# Redesigning a nanobody against bacterial acyl carrier protein

Target, a bacterial acyl carrier protein: MTVTANETFAADAVAAHLKQFIVDALFIDMEPAEITDDMLLGTDVGVDSLGFAELLAHLEDEYGISVTDGEFVPDNFATVGRIVALVGRKLAG

Starting nanobody, numbered sequentially along the chain: EVQLVESGGGLVQAGESLRLSCAASGSLSGSWFIGWYRQPPGKQREGVAAINSKGRTFYAESVKGRFAISKANAKNTVYLQMNSLRPEDTAVYYCKVIQNGVTYWGQGTQVTVSS

Predicted complex (target, then binder):
Amino acid sequence: MTVTANETFAADAVAAHLKQFIVDALFIDMEPAEITDDMLLGTDVGVDSLGFAELLAHLEDEYGISVTDGEFVPDNFATVGRIVALVGRKLAG
Amino acid sequence: EVQLVESGGGLVQAGESLRLSCAASGSLSGSWFIGWYRQPPGKQREGVAAINSKGRTFYAESVKGRFAISKANAKNTVYLQMNSLRPEDTAVYYCKVIQNGVTYWGQGTQVTVSS
């Protein structure tokens, strides 16, 4: 089993990219830097159900992963940090 | 490049139905996401409904049970069936397609619901 250096580096890049996407594409009235990895995207940031759907589509396109119904759940999508962890797991598989 | 042609907007009475269409040029292949968004007068654009290449559908809470999104397999066309329309559904409705990381927007179609 091989874990590449890109996985760790990509985690920071993925987090930064997601924060920018959320602000720009989902019309969130915050600066990307104000979104921390542990803020709740639904309640603290204000992402609604269509926002999560668009985020899901973006992740699949950007990183070439396929997120199952069992993975598209709050445990994996509640925060930027959890999404980054999911992306990392999907890229390692 | 994908081009989008929206149709089906118009003026209707509250309680009536409309069906919007979004026809995409070319083939939709691989991962794709198609959504309907609307901009009410004087308000920001908001999401309404979406469908992705896995057939998963998503709805804004304000339209659940009244609107239905579907895709015709043979036509590269996504439909938004809007039932039980209310004056607050009045907006310009836009189709958005995301395919292979590229976003395309339609020109918008006006829906006006009179009381």

All structures and outcomes here are computed predictions, not laboratory measurements.

## R56V

The binder's R56, in CDR2, forms a salt bridge with target D69 and rests against F72. Is R56V predicted to strengthen or weaken binding?

It is predicted to weaken it, so the starting sequence remains the parent, the design on which changes are made. The variant cannot be placed reliably on the target. Valine probably lacks the reach and charge to serve this acidic spot.

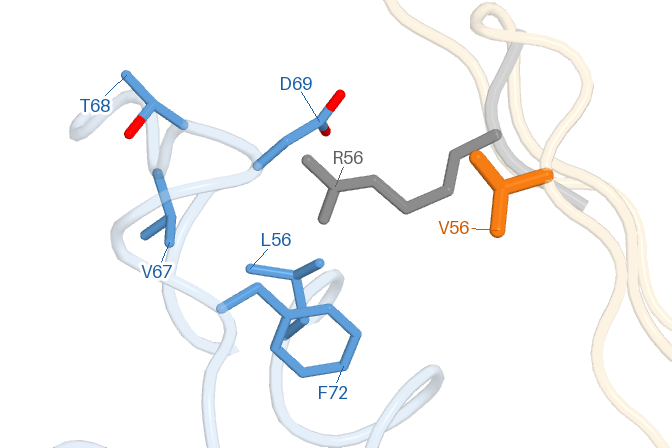
R56V near target V67, D69 and F72, with the old side chain gray, the new one orange and target residues blue. In every panel, a dashed line is a polar contact in that particular model; the discussion ignores those that don't recur across predictions.

## S29A/F33W/T103Y

In the binder, F33 of CDR1 lies against target A53 and E54, while S29 (CDR1) and T103 (CDR3) have no stable partners. Does S29A/F33W/T103Y make a better or a worse binder?

A far worse one, by prediction, and the parent stays. No dependable binding arrangement emerges, and the loss cannot be assigned to any one change.

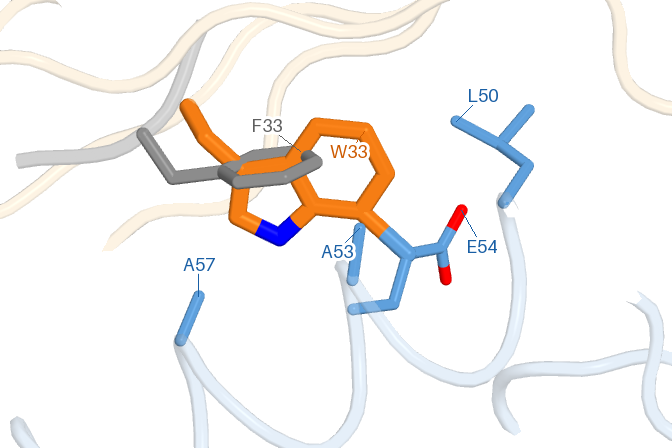
F33W beside target L50, A53, E54 and A57.

## G101I

The binder's G101, in CDR3, just grazes target D61. Is G101I likely to harm binding?

Yes, it is predicted to be harmful and is dropped. The modelled complex is too uncertain to show new contacts. A bulky, branched residue may crowd the target or prevent a loop shape that glycine allows.

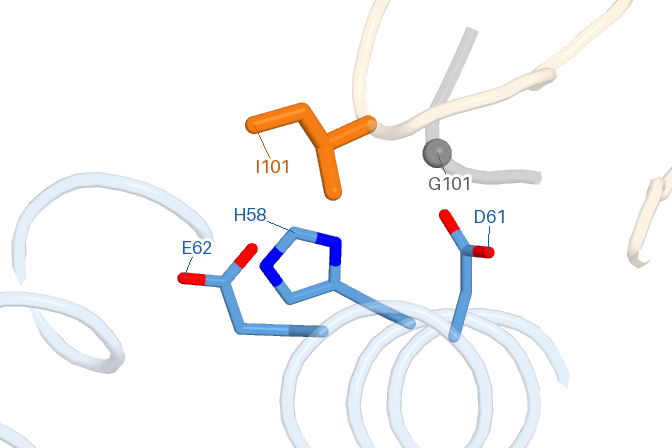
G101I near target H58, D61 and E62.

## W32R/N100Q

The binder's W32, in CDR1, has no lasting contact, and N100, in CDR3, only brushes target D61. Is there any binding penalty from W32R/N100Q?

None; the prediction is a gain, and this design becomes the parent. R32 lies against target A57 and forms salt bridges with E60 and D61, while Q100 still only brushes D61. Binder Y37 also picks up target F27, and binder K54 replaces R56 as the partner of D69. Arginine's pairing with the acidic patch is the likeliest explanation, although neither change is tested alone.

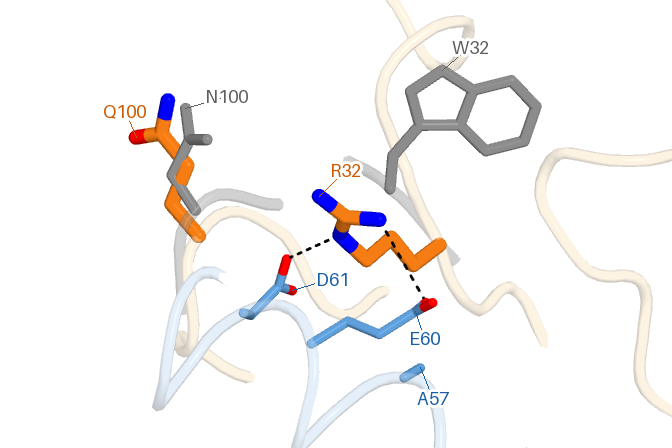
W32R/N100Q with target A57, E60 and D61.

## I98L

The binder's I98, in CDR3, leans on target E54. Does binding get worse or better with I98L?

Better, according to the prediction, and the change is carried forward. L98 now meets target A57. Leucine is the same size as isoleucine but branches farther from the backbone, which may fit the face of this helix more comfortably.

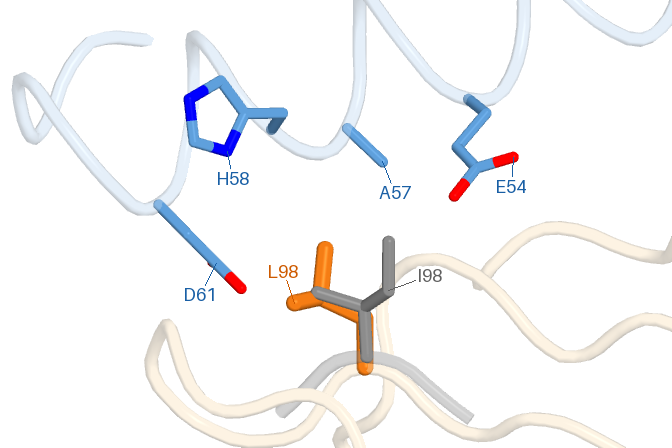
I98L beside target E54, A57, H58 and D61.

## T103Y

The binder's T103 still makes no consistent contact. How does T103Y rate on its own?

It is predicted to harm binding, and the parent keeps threonine. Y103 reaches target F21 and E54, while the salt bridge to target D69 passes from binder K54 back to R56. The added contacts do not explain the loss.

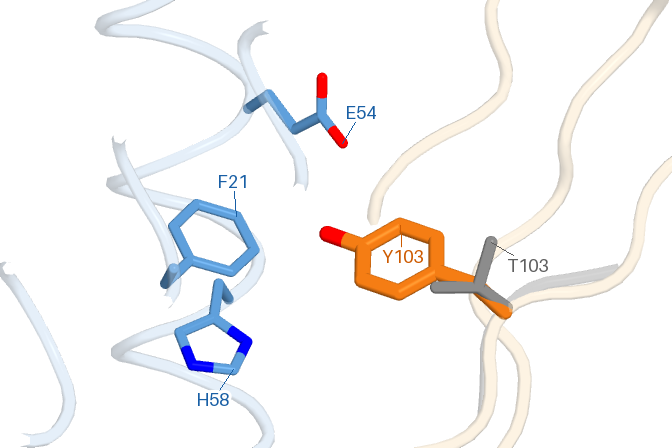
T103Y near target F21, E54 and H58.

## R32K/F58L/L98Y

The binder's R32 pairs with target E60 and D61, its F58 in CDR2 covers L50 and A53, and its L98 touches A57. Is R32K/F58L/L98Y predicted to strengthen or weaken binding?

It is predicted to weaken it greatly, and the parent stands. The nanobody no longer settles into a trustworthy position. Three contacting side chains change shape at once, so any of them could be responsible.

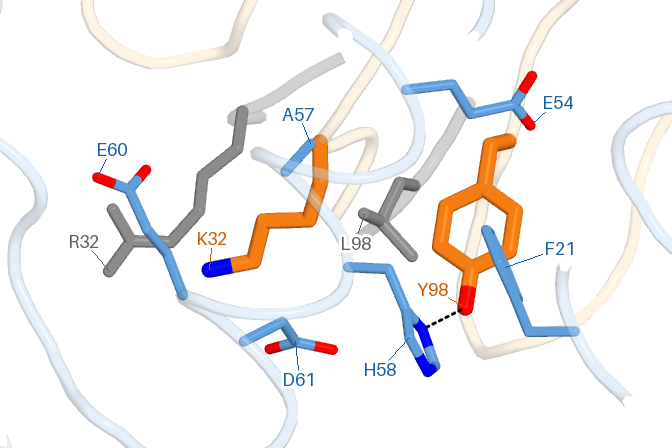
R32K and L98Y with target E54, A57, H58, E60 and D61.

## R32H/F33Y/F58W

Binder R32 holds target E60 and D61, while the rings of F33 and F58 together cover target L50, A53, E54 and A57. Does R32H/F33Y/F58W give a better or a worse binder?

A much worse one is predicted, so nothing is kept. Y33 and W58 retain their predecessors' partners, but H32 loses hold of the target, and binder Q44 leaves target F27. Histidine is shorter than arginine and mostly uncharged, making the lost salt bridges a plausible cause, though the larger aromatics may contribute.

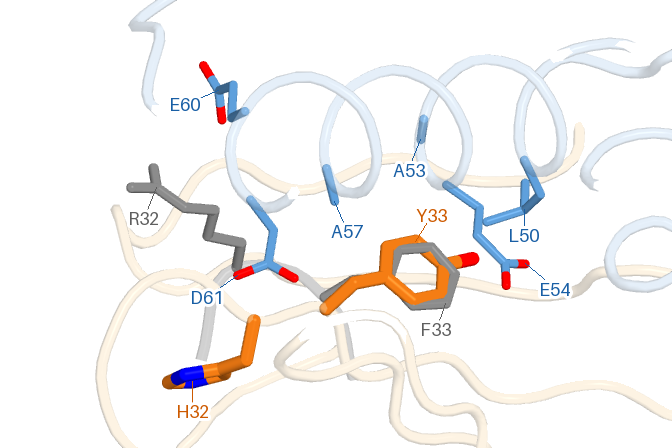
F33Y and R32H with target A53, E54, A57, E60 and D61.

## F58I

The binder's F58 sits over target L50 and A53. Is F58I alone likely to be harmful?

Yes, predicted binding falls sharply, and phenylalanine stays. I58 touches target S49 and L50 but misses A53. Binder R32, F33 and Q44 also lose packing against D61, A57 and F27, respectively. The flat ring may help seat the whole nanobody in a way that hydrophobicity alone cannot.

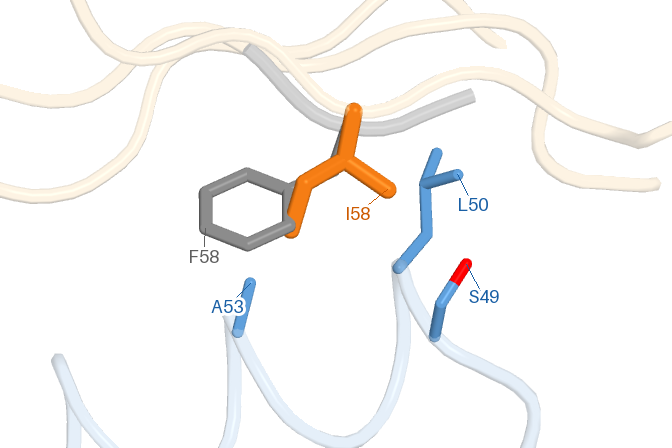
F58I beside target S49, L50 and A53.

## G30S/F33W/T103Y

Binder F33 contacts target A53, E54 and A57, whereas G30 in CDR1 and T103 have no regular partners. Is there a binding penalty from G30S/F33W/T103Y?

No, there is a predicted bonus, and this becomes the parent. W33 extends its coverage to target L50, Y103 hydrogen-bonds to H58, and S30 remains unengaged. Binder R32 gives up A57 and its salt bridge to E60.

The broader indole plausibly suits the flat surface left by the two alanines, but no change is isolated. F33W and T103Y fare badly alongside S29A in the starting sequence, and T103Y alone is unfavorable, so their value seems to depend on the surrounding residues.

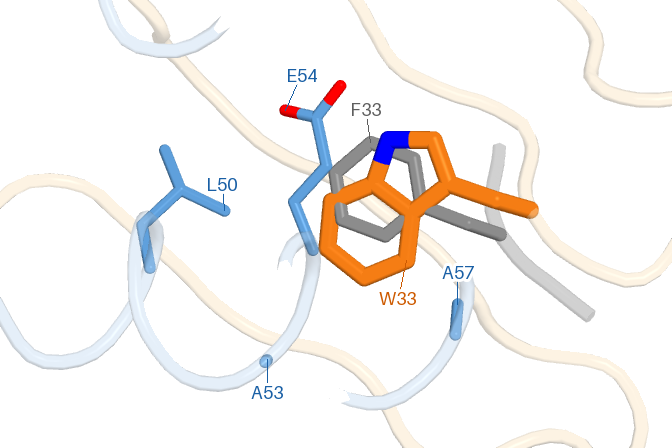
F33W with target L50, A53, E54 and A57.

## R32W/W33F/V102K

Binder R32 pairs with target D61, W33 spans the helix from L50 to A57, and V102 in CDR3 has no firm contact. Does binding get worse or better with R32W/W33F/V102K?

Much worse, the prediction says, and the parent is retained. Neither W32 nor K102 engages the target, and F33 falls short of L50. The nanobody shifts, and its Y103 loses the bond to H58. Losing both the salt bridge and the wider ring probably matters, and a positive charge at 102 does not make up for it.

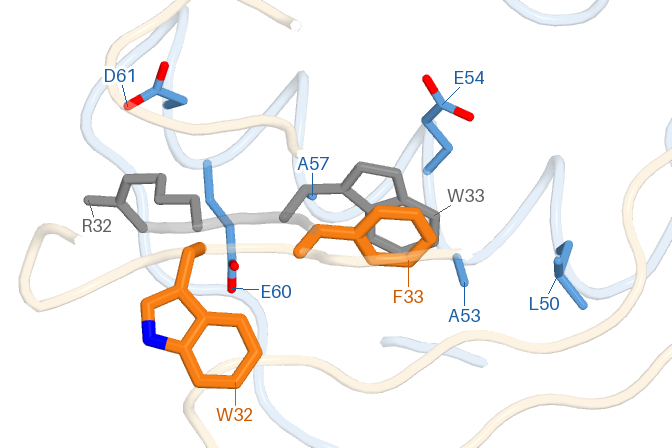
W33F and R32W with target L50, A53, E54, A57, E60 and D61.

## L98Q/Y103W

In this parent, binder L98 rests against target D61, and Y103 hydrogen-bonds to H58. How does L98Q/Y103W rate?

It is computed to be harmful and is set aside. Q98 gains a hydrogen bond to D61, but W103 only skims target E54 and H58. The new bond apparently cannot repay the loss of leucine's packing, tyrosine's hydroxyl, or both.

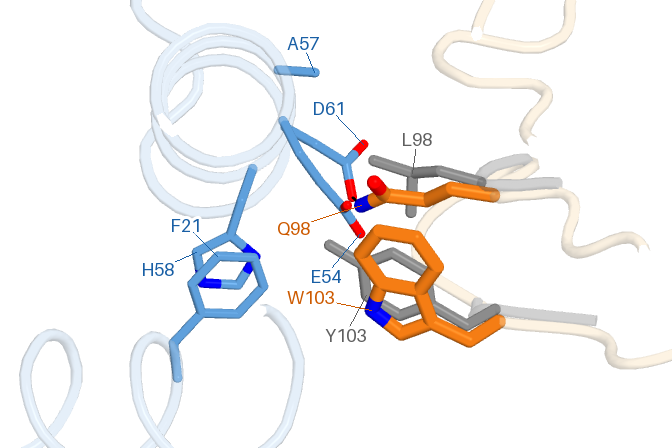
L98Q/Y103W near target F21, E54, A57, H58 and D61.

## S29A

The binder's S29 has no persistent contact with the target. Is S29A predicted to strengthen or weaken binding?

Neither; predicted binding stays about the same, and the parent keeps serine. A29 is equally uninvolved. This hints that S29A is not the main problem in S29A/F33W/T103Y, although the parent differs.

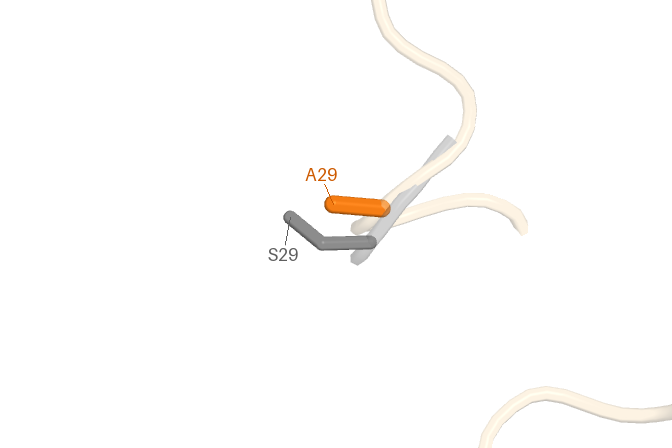
S29A, with no target residue close enough to draw.

## L98R/G101S

Both binder residues meet target D61, L98 by packing and G101 through a backbone hydrogen bond. Does L98R/G101S make a better or a worse binder?

A far worse one in the prediction, so both changes are dropped. R98 forms salt bridges with target D61 and E62, and S101 adds a hydrogen bond to D61, while binder Y103 switches from H58 to E54. These attractive-looking contacts do not readily explain the result. The lost H58 bond, or the cost of stripping water from charged groups, may outweigh them.

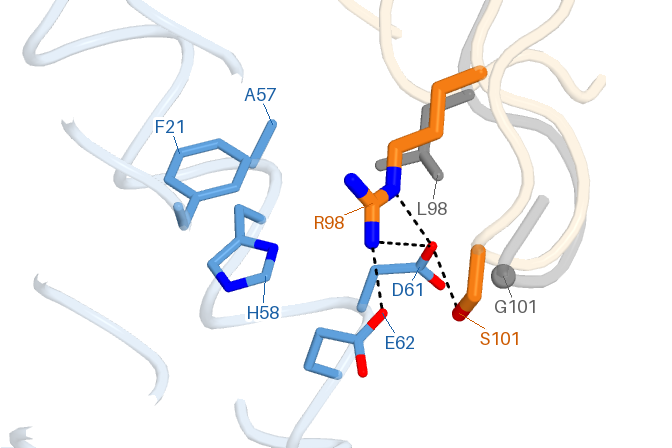
L98R/G101S beside target A57, H58, D61 and E62.

## L98I

The binder's L98 lies alongside target D61. Is a return to isoleucine, L98I, likely to be harmful?

Yes, a large loss of binding is predicted, and leucine stays. I98 makes only glancing contact with target E54 and D61. Leucine now beats its isomer in two different parents, which suggests that shape matters here beyond size or hydrophobicity.

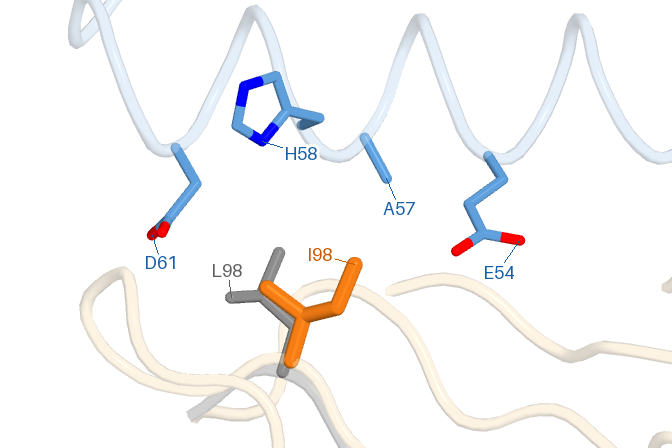
L98I with target E54, A57, H58 and D61.

## Y59I

The binder's Y59, in CDR2, has only faint contact with target S49 and L50. Is there any binding penalty from Y59I?

Yes, a heavy predicted penalty, so tyrosine is kept. The variant finds no convincing placement, which such slight contacts cannot explain. The ring may instead support the backbone that positions neighboring F58.

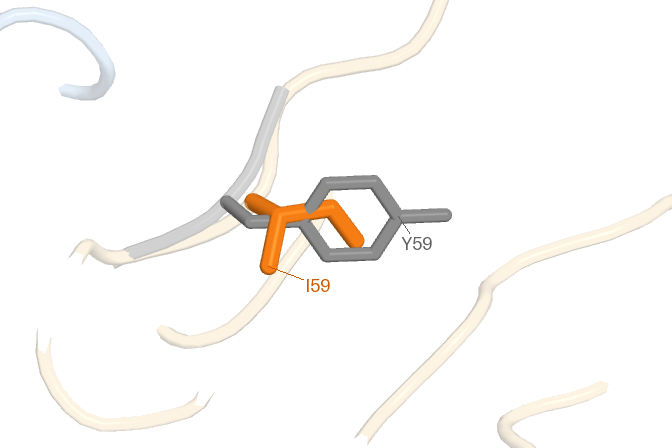
Y59I laid onto the parent's pose, with no target residue close enough to draw.

## Y103F

The binder's Y103 hydrogen-bonds to target H58. Does binding get worse or better with Y103F, which removes only the hydroxyl?

Far worse, as modelled, and the parent stands. F103 settles against target F21 and makes no bond to H58. This single change points to the hydroxyl as important in this parent. It also echoes the lone T103Y design, where the ring meets F21 without bonding to H58 and predicted binding drops.

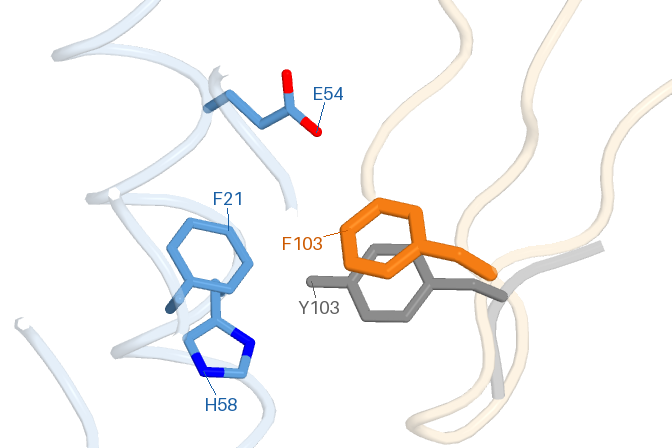
Y103F near target F21, E54 and H58.

## The best design and what the target wants

The best design carries G30S/W32R/F33W/I98L/N100Q/T103Y. It has a confidently modelled interface and is predicted to bind far better than the start.

Its sequence is: EVQLVESGGGLVQAGESLRLSCAASGSLSSSRWIGWYRQPPGKQREGVAAINSKGRTFYAESVKGRFAISKANAKNTVYLQMNSLRPEDTAVYYCKVLQQGVYYWGQGTQVTVSS

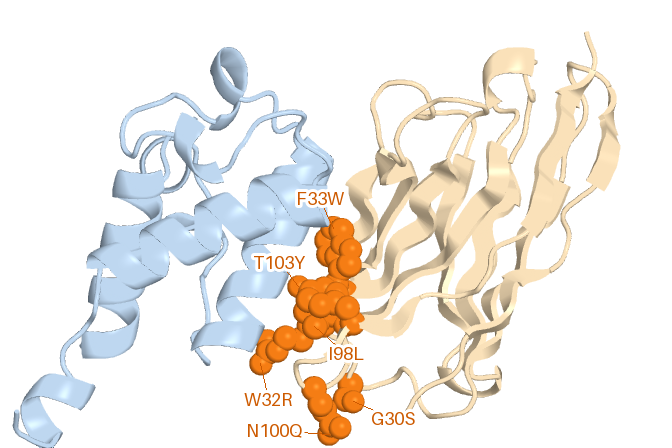
The whole final complex, with the target pale blue, the binder pale orange and side chains that differ from the start as orange spheres.

The predictions favor aromatic cover for the target helix bearing L50, A53 and A57, supplied by phenylalanine at binder position 58 and, in this setting, tryptophan at 33. Around target D61 they favor arginine at 32 for a salt bridge, leucine at 98 for fit, and glycine at 101 with its backbone hydrogen bond. Tyrosine at 103 appears useful when it can bond to target H58.

Binder Y37 and K96 hold target E54, while framework residues Y37, Q44, R45 and W105 surround target F27, though no design tests these positions.

The predictions disfavor the beta-branched replacements tried at binder positions 56, 58, 59, 98 and 101, and removal of the Y103 hydroxyl. Every design that replaces R32 also fares badly, though always with other changes present. Extra positive charge at 98 or 102 brings no predicted gain in the combinations tried, so this acidic surface seems to reward charge only where the shape also fits.